Mutating a nanobody against bacterial thioredoxin

The target was bacterial thioredoxin: MVQLTRENFDEEVTEAVGRVLVDFWGPGCGPCRVMESVLEAVAARHPEVKVAQLDVAEHPDIAWAFRIVSVPTLLLFRDGVPVGEIVGAVPASRVEKLLAAA

The starting nanobody, numbered sequentially rather than by an antibody scheme, was: QVQLQESGGGLVQAGESLRLSCAASGGTESIGVMGWFRQAPGKEREFVASILRNLPARYAMDFVKGRFTISRDNSKNTLYLQMNSLKPEDTAVYYCAAHIQDQGYNSGEFADYWGQGTQVTVSS

Structure prediction before any mutation:
């Protein structure tokens, strides 16, 4: 999965064509580890979707810009625009539904 | 209507500490996340720190990491910024900010509500 930073966020997400699924996570967050495993499985089944992660402890300014109030939060971008959100840890089927609706 | 009012700014010497407060009132149940920004003369307003609902984590930018601590007293609807080991580079107007929960997605550095700001001046 792509690791997002201030340096690559625009290239990987806001300027990217297609769908990008971004996992906002933070250290000390048990549910965040669950979502990472779910997203690894989803990424394997959907090579056409870029799956990326952002550490809110290292990049709290980016989390603020996207109105992240808790972790984990998953945002789906299409052509650089947020189009869907899942708050909290969820099973892969819920993530699949988000992808299918976009 | 959320209202945010900062206090605790002032003039200090390098190496000293200040604690900023931000009192929130009016519809505070709608607040999703609160944070601090600062603006030095001639510069753009920049993000300093925020606190997330489900972690007591103190997420601050690298330029203040280890020196500033954000905290929240929910019983008083008050956000704090403890600023230790202050440097002249920390001189700025400090603003409290809030995002309302259940608003649409945003990109950029905007907030739904801003306080009026409190001046912090650090002399060398």
């Amino acid at each position: 999965m792509v690791q997002l930073t201030r340096e690559n966020f625009d290239e990987e997400v806001t300027e990217a064509v297609g769908r990008v699924l971004v996992d906002f996570w933070g250290p000390g967050c048990g549910p965040c580890r669950v979502m990472e495993s779910v997203l690894e499985a989803v990424a394997a089944r959907h090579p056409e979707v870029k799956v990326a992660q952002l550490d809110v402890a290292e990049h709290p300014d980016i989390a603020w810009a996207f109105r992240i109030v808790s972790v984990p939060t998953l945002l789906l971008f299409r052509d650089g625009v947020p189009v869907g959100e899942i708050v909290g840890a969820v099973p892969a089927s819920r993530v699949e539904k988000l992808l299918a609706a976009a | 209507q959320v209202q945010l009012q900062e206090s605790g700014g002032g003039l200090v010497q390098a190496g000293e500490s200040l604690r900023l407060s931000c009192a929130a009132s009016g519809g505070t149940e709608s607040i999703g996340v609160m944070g601090w920004f600062r603006q030095a003369p001639g510069k753009e307003r920049e993000f300093v720190a925020s606190i997330l609902r489900n972690l007591p984590a103190r997420y601050a930018m690298d330029f203040v990491k280890g020196r500033f601590t954000i905290s929240r007293d929910n019983s008083k609807n008050t956000l704090y910024l403890q600023m230790n080991s202050l440097k002249p580079e920390d001189t700025a107007v400090y603003y409290c900010a809030a995002h309302i929960q259940d608003q649409g997605y945003n990109s950029g550095e905007f907030a739904d509500y801003w306080g009026q700001g409190t001046q912090v001046t650090v002399s060398s």

All structures and effects here were computed, not measured, with each outcome reflecting how a predicted interface was rated.

Step 1 changed H to T at position 99 and G to P at position 108, both in CDR3, and the modelled interface deteriorated sharply. The nanobody's H99 had lain against target W64 and R67 and hydrogen bonded to both, while G108 had no consistent contact. The variant could not be placed reliably, so either the smaller side chain or a stiffened loop might have been responsible.

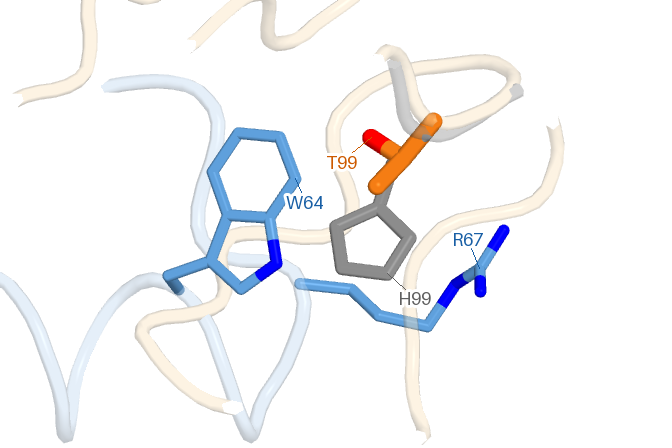
H to T at position 99, overlaid on the earlier pose near target W64 and R67, with the old side chain gray, the new one orange and target residues blue. The close-ups each come from a single predicted structure, whose polar contacts are dashed; a bond that most other predictions lack is treated as absent in the text.

Step 2, L to Y at position 52 in CDR2, was predicted to bind far more weakly than the starting design. The leucine had rested on target V69 and S70. No dependable pose emerged with tyrosine, whose larger, rigid ring may not have fitted there.

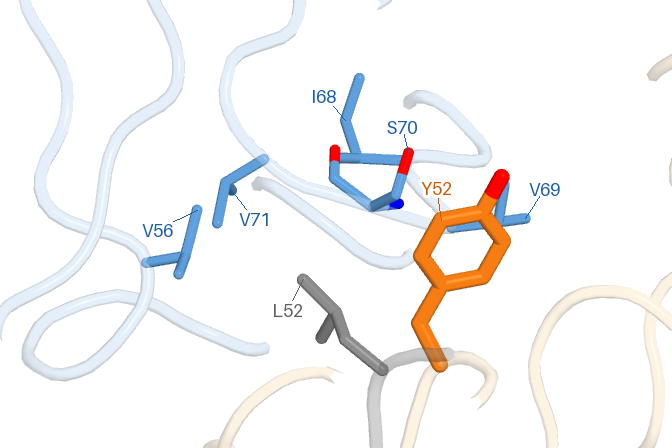
L to Y at position 52, overlaid on the earlier pose near target V56, V69 and S70.

Step 3, H to I at position 99, came out ahead in the prediction and became the best design so far. Isoleucine gave up the histidine's hydrogen bonds but stayed against target W64 and R67 and also reached V69, suggesting that this spot rewarded nonpolar packing. Further along CDR3, Y105 gained hydrogen bonds to the backbone of target V83 and G84, and S107 bonded to target R67.

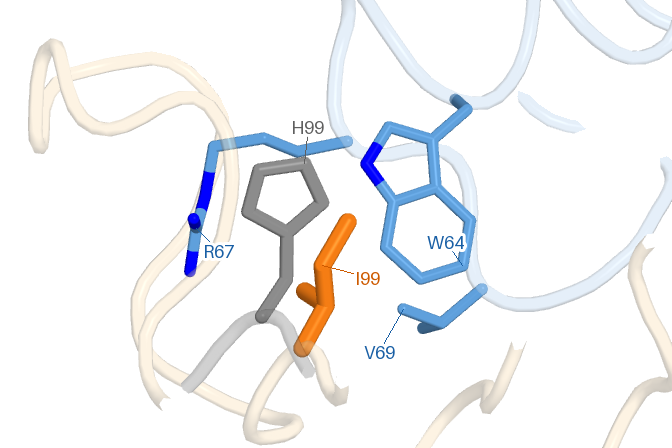
H to I at position 99, with target W64, R67 and V69.

Step 4 combined S to V at position 107 with D to T at position 112, both in CDR3, and the modelled interaction got weaker. Both original residues had held target R67, the serine by a hydrogen bond and the aspartate by a salt bridge. Valine made no lasting contact and threonine only grazed the target, so the arginine's loss of polar partners was a plausible cause.

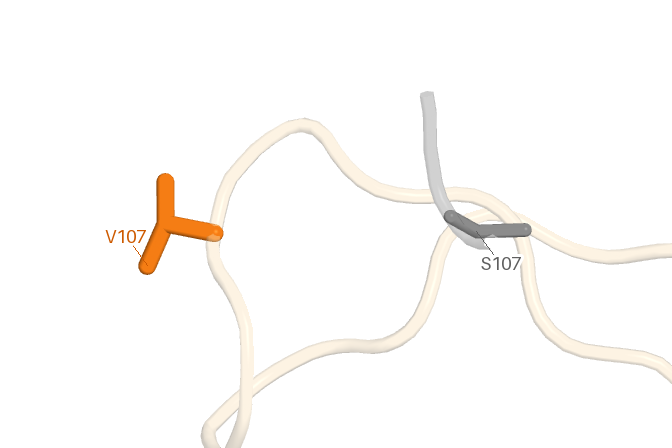
S to V at position 107, with the old binder overlaid on the new pose and no target residue near enough to draw.

Step 5, F to K at position 110 in CDR3, left predicted binding about the same and was not kept. The backbone hydrogen bond to target W64 survived, while contact with A65 disappeared, as did the bonds from nanobody S107 and E109 to target R67. The aromatic ring seemed dispensable.

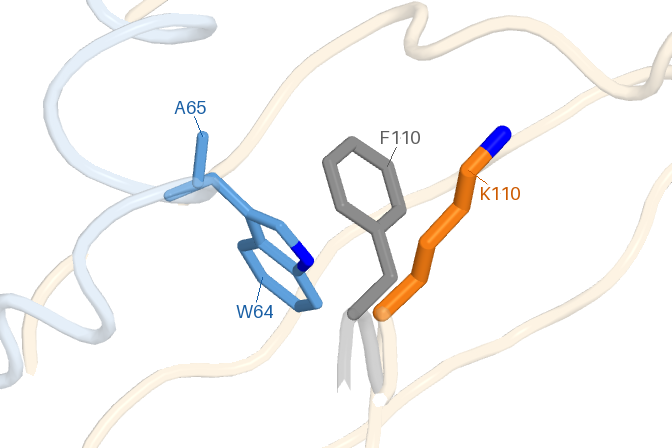
F to K at position 110, with target W64 and A65.

Step 6, G to Q at position 32 in CDR1, came out level with the best design so far and was dropped. Glutamine settled against target V69, which glycine had only brushed, but the added contact brought no evident benefit.

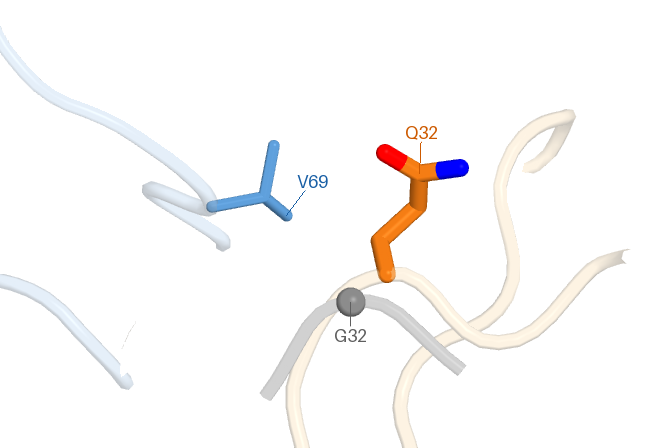
G to Q at position 32, with target V69.

Step 7 changed I to N at position 100 and Q to W at position 103, and this CDR3 pair came out behind in the prediction. Both old residues had skimmed target R67. Tryptophan now leaned on it and asparagine lightly touched V69, but nanobody G104 and S107 lost their hydrogen bonds to the arginine. The extra packing apparently did not repay that loss.

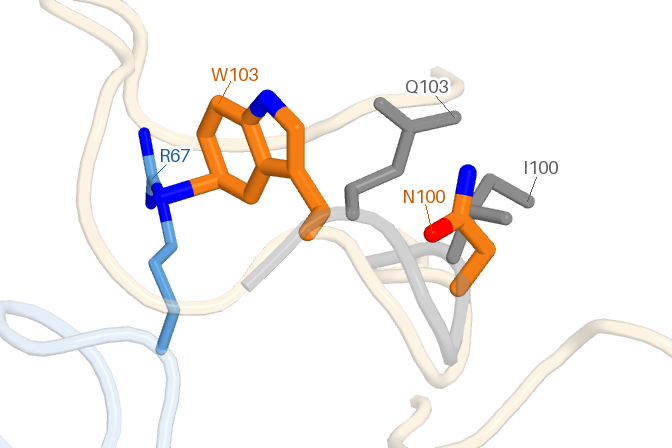
Q to W at position 103 and I to N at position 100, with target R67.

Step 8, I to G at position 99 with F to G at position 110, was predicted to bind more weakly. Position 110 kept its backbone bond to target W64, but position 99 went from covering target W64, R67 and V69 to a faint touch on W64. Other CDR3 contacts with the arginine also vanished. Lost isoleucine packing was a likely cause, although the glycines may also have loosened the loop.

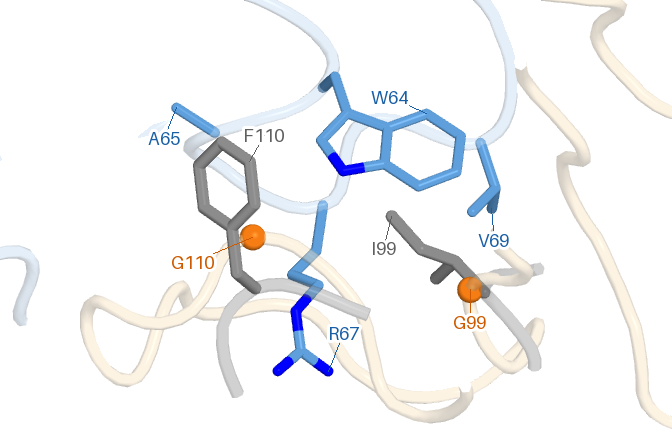
I to G at position 99 and F to G at position 110, with target W64, A65, R67 and V69.

Step 9, Y to F at position 105 in CDR3, made no clear difference to the modelled interface, and tyrosine stayed. The ring still lay across target L75 and the stretch from P82 to E85. Removing the hydroxyl cost the hydrogen bonds to the target backbone at V83 and G84, implying that they contributed little.

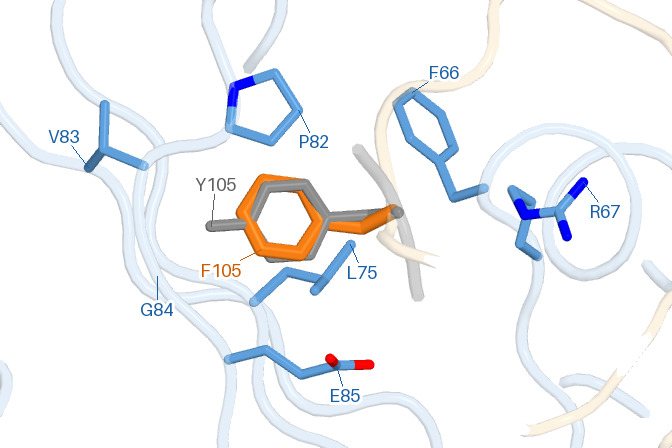
Y to F at position 105, with target F66, R67, L75 and P82 through E85.

Step 10 changed Y to F at position 59 in CDR2 and Y to W at position 105. Predicted binding held steady, and neither was retained. F59 covered target V56, A57 and P60 as tyrosine had, and W105 occupied its predecessor's patch without the hydrogen bonds. Both sites appeared to tolerate a different aromatic ring.

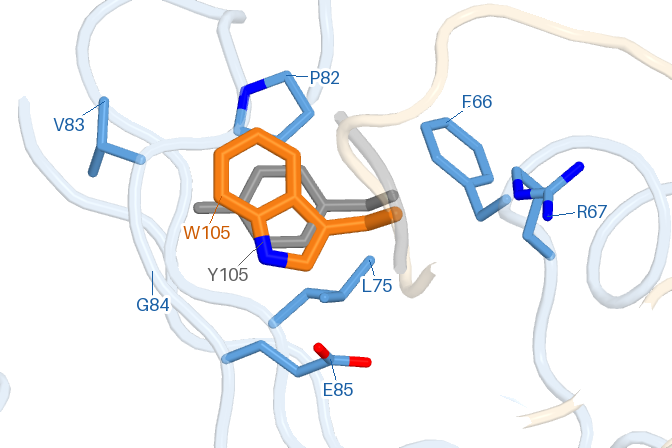
Y to W at position 105, with target F66, R67, L75 and P82 through E85.

Step 11 paired G to E at position 32 with L to P at position 52 and came out far behind in the prediction. Both original residues had met target V69, the glycine only marginally, and the variant had no trustworthy pose. Proline could have distorted CDR2, but an effect of the new charge in CDR1 could not be excluded.

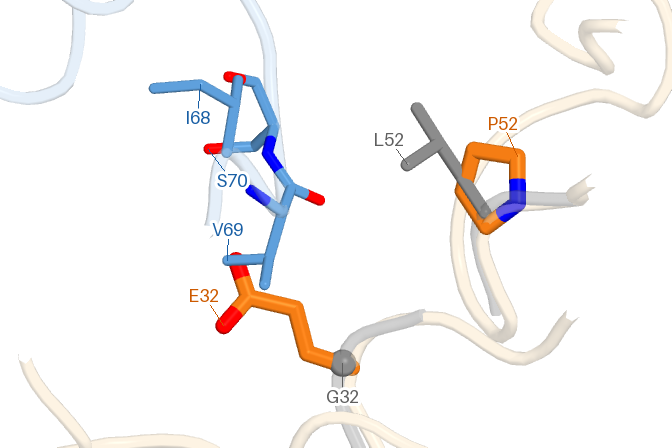
L to P at position 52 and G to E at position 32, overlaid on the earlier pose near target I68, V69 and S70.

Step 12 changed M to E at position 34 in CDR1 and Y to D at position 59. The modelled interface improved, and both mutations were carried forward. Their own contacts did not explain this, since position 34 still only grazed target W64 and aspartate abandoned the tyrosine's contacts with V56, A57 and P60. However, nanobody L52 and N54 now met target S70, and N54 hydrogen bonded to the backbone of target V71. CDR2 may have settled more favorably, though neither mutation could be credited alone.

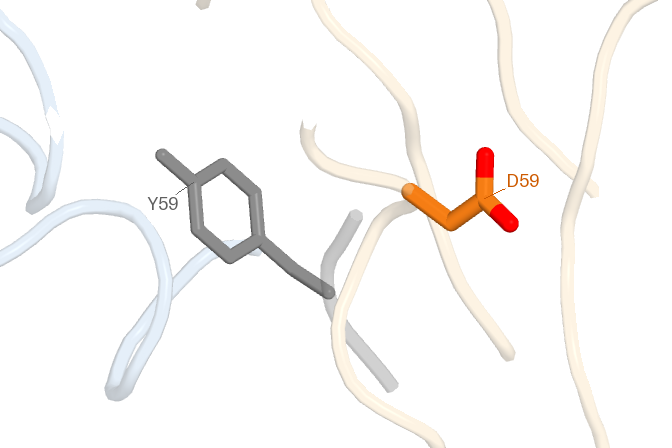
Y to D at position 59, with the old binder overlaid on the new pose and no target residue near enough to draw.

Step 13, S to W at position 50 with P to Q at position 56, both in CDR2, made the modelled interaction much weaker. Nanobody position 56 had no stable contact before or after. The small serine had sat against target W64, whereas tryptophan also spread over V56, P60 and A63. Nanobody N54 lost its bond to target V71, suggesting that the added bulk displaced the loop.

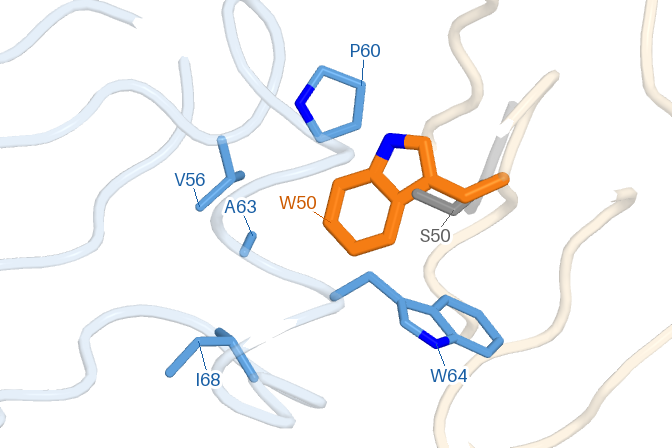
S to W at position 50, with target V56, P60, A63, W64 and I68.

Step 14 changed R to V at position 58 in CDR2 and E to W at position 109 in CDR3. The prediction was essentially unchanged, and the pair was not adopted. A glancing contact from R58 to target P27 and a backbone bond from E109 to target R67 disappeared, and neither replacement engaged the target consistently. Those contacts seemed expendable.

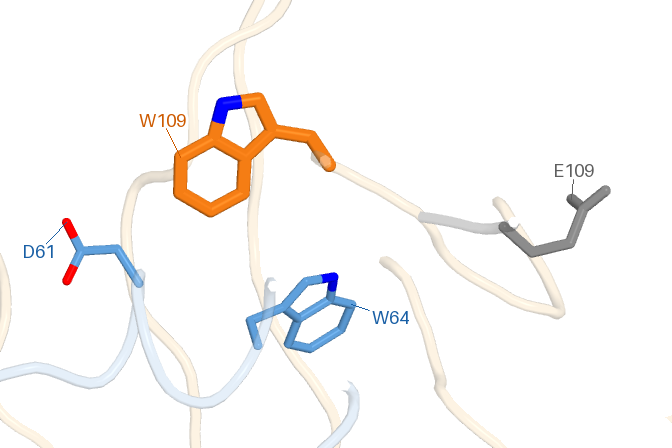
E to W at position 109, with the old binder overlaid on the new pose near target D61 and W64.

Step 15 reverted E to M at position 34 and changed I to S at position 99, and the variant was predicted to bind far more weakly. Position 34 remained peripheral. Serine hardly reached target W64 and R67 and missed V69 altogether. This fitted a need for nonpolar bulk at position 99, although the reversion might have contributed.

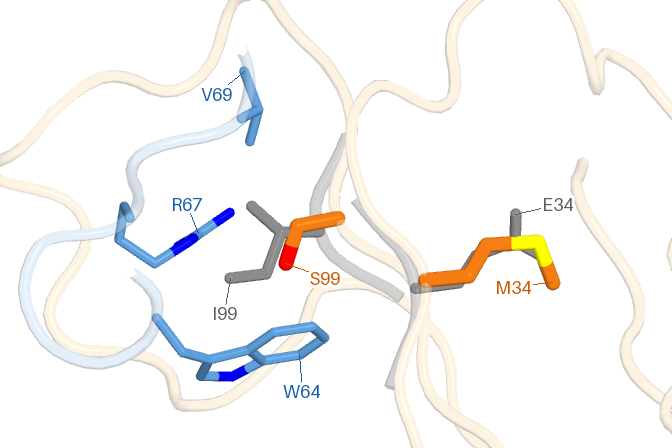
I to S at position 99 and E to M at position 34, with target W64, R67 and V69.

In step 16, V to M at position 33 in CDR1, the modelled interface deteriorated severely. Valine had nestled against target W64 and V69. The variant gave no reliable pose to inspect, but methionine is also hydrophobic, so its greater length or different shape was the likelier problem.

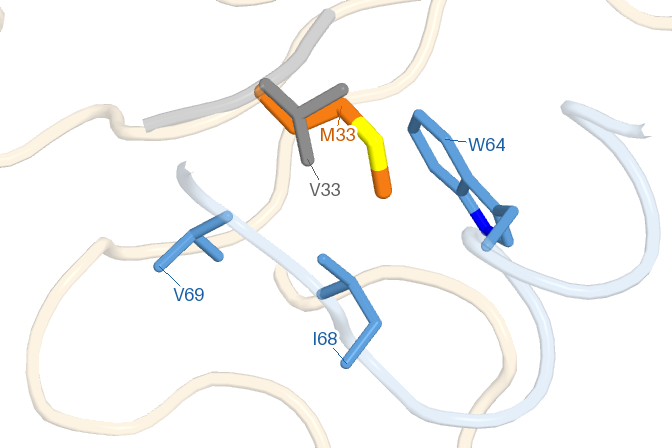
V to M at position 33, overlaid on the earlier pose near target W64, I68 and V69.

Step 17 combined G to V at position 32 with R to M at position 58 and finished far behind in the prediction. Both positions went from marginal to fuller contact, valine with target V69 and methionine with target V56 and P60, and nanobody D62 gained a salt bridge to target R6. Meanwhile, nanobody I99 lost touch with target V69. The new contacts may have come at the expense of the central fit.

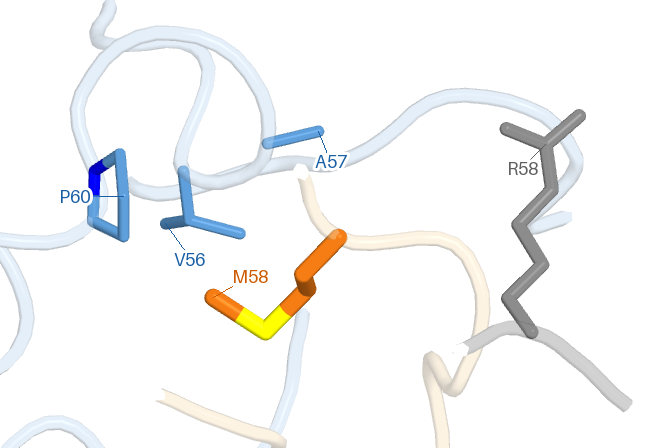
R to M at position 58, with the old binder overlaid on the new pose near target V56, A57 and P60.

Step 18 changed F to K at position 110 and D to T at position 112. The modelled interaction got stronger, making this the best design so far. Where phenylalanine had made a backbone bond to target W64, lysine lay along target R67 and V69, hydrogen bonded with R67 and formed a salt bridge to E85. Threonine replaced the aspartate's salt bridge to R67 with a hydrogen bond, and nanobody Y105 left target L75 and P82. The lysine had been neutral in step 5 and the threonine part of a losing pair in step 4, so the gain probably depended on their combination or on the mutations from step 12.

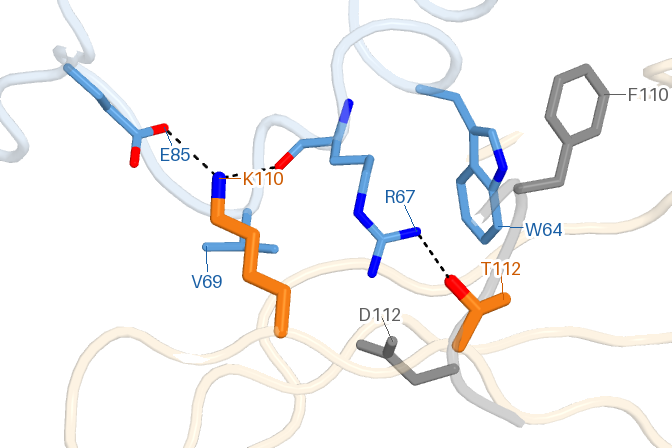
F to K at position 110 and D to T at position 112, with the old binder overlaid on the new pose near target W64, R67, V69 and E85.

Step 19, S to W at position 50 with L to H at position 55 in CDR2, was predicted to bind much more weakly. Histidine traded the leucine's contact with target G26 for C29 and bonded to the backbone of V71. Tryptophan again extended beyond target W64, and nanobody N54 again lost its bond to V71. The parallel with step 13 pointed to crowding at position 50, although tryptophan was never tested alone.

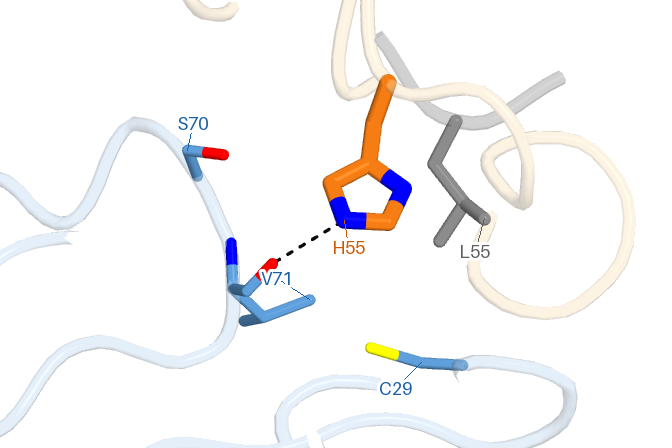
L to H at position 55, with the old binder overlaid on the new pose near target C29, S70 and V71.

The best design overall came from step 18. It had a confidently modelled interface and was predicted to bind far more tightly than the starting nanobody. It carried M to E at position 34, Y to D at 59, H to I at 99, F to K at 110 and D to T at 112.

Its sequence was: QVQLQESGGGLVQAGESLRLSCAASGGTESIGVEGWFRQAPGKEREFVASILRNLPARDAMDFVKGRFTISRDNSKNTLYLQMNSLKPEDTAVYYCAAIIQDQGYNSGEKATYWGQGTQVTVSS

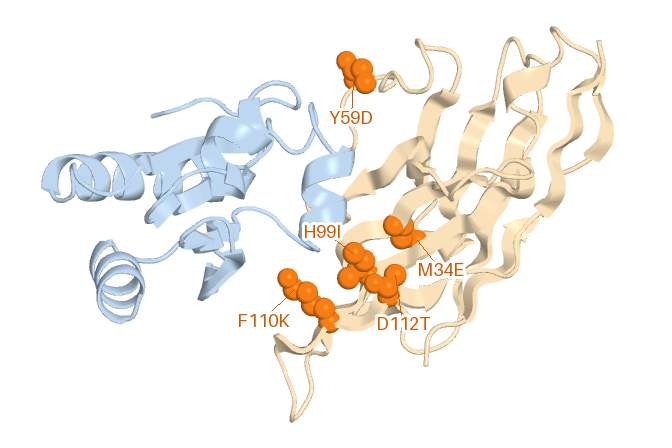
The whole final complex, with the target pale blue, the nanobody pale orange and side chains that differ from the start as orange spheres.

The predictions favored a close, largely nonpolar fit around target W64 and V69. Nanobody V33 and I99 touched both, F37, S50 and A97 lined the tryptophan, and L52 covered target V56 and V69. The preferred side chains were branched and hydrophobic at positions 33, 52 and 99, and apparently small at 50. Framework F47 and F63 added aromatic contact with target P60.

Around that center, the favored design supplied polar partners: N54 for the backbone of target V71, T112 for target R67, and a long, positive K110 that reached both R67 and E85. Aromatic rings at positions 59 and 110 were not required, nor was the hydroxyl at 105.

The predictions argued against larger residues at positions 33, 50 and 52, and, on the evidence of paired mutations, against proline at 52, small residues at 99 and stripping hydrogen bonds from target R67 at several sites without compensation. Added contacts were no guarantee of tighter predicted binding, particularly when they disturbed nanobody I99 or N54.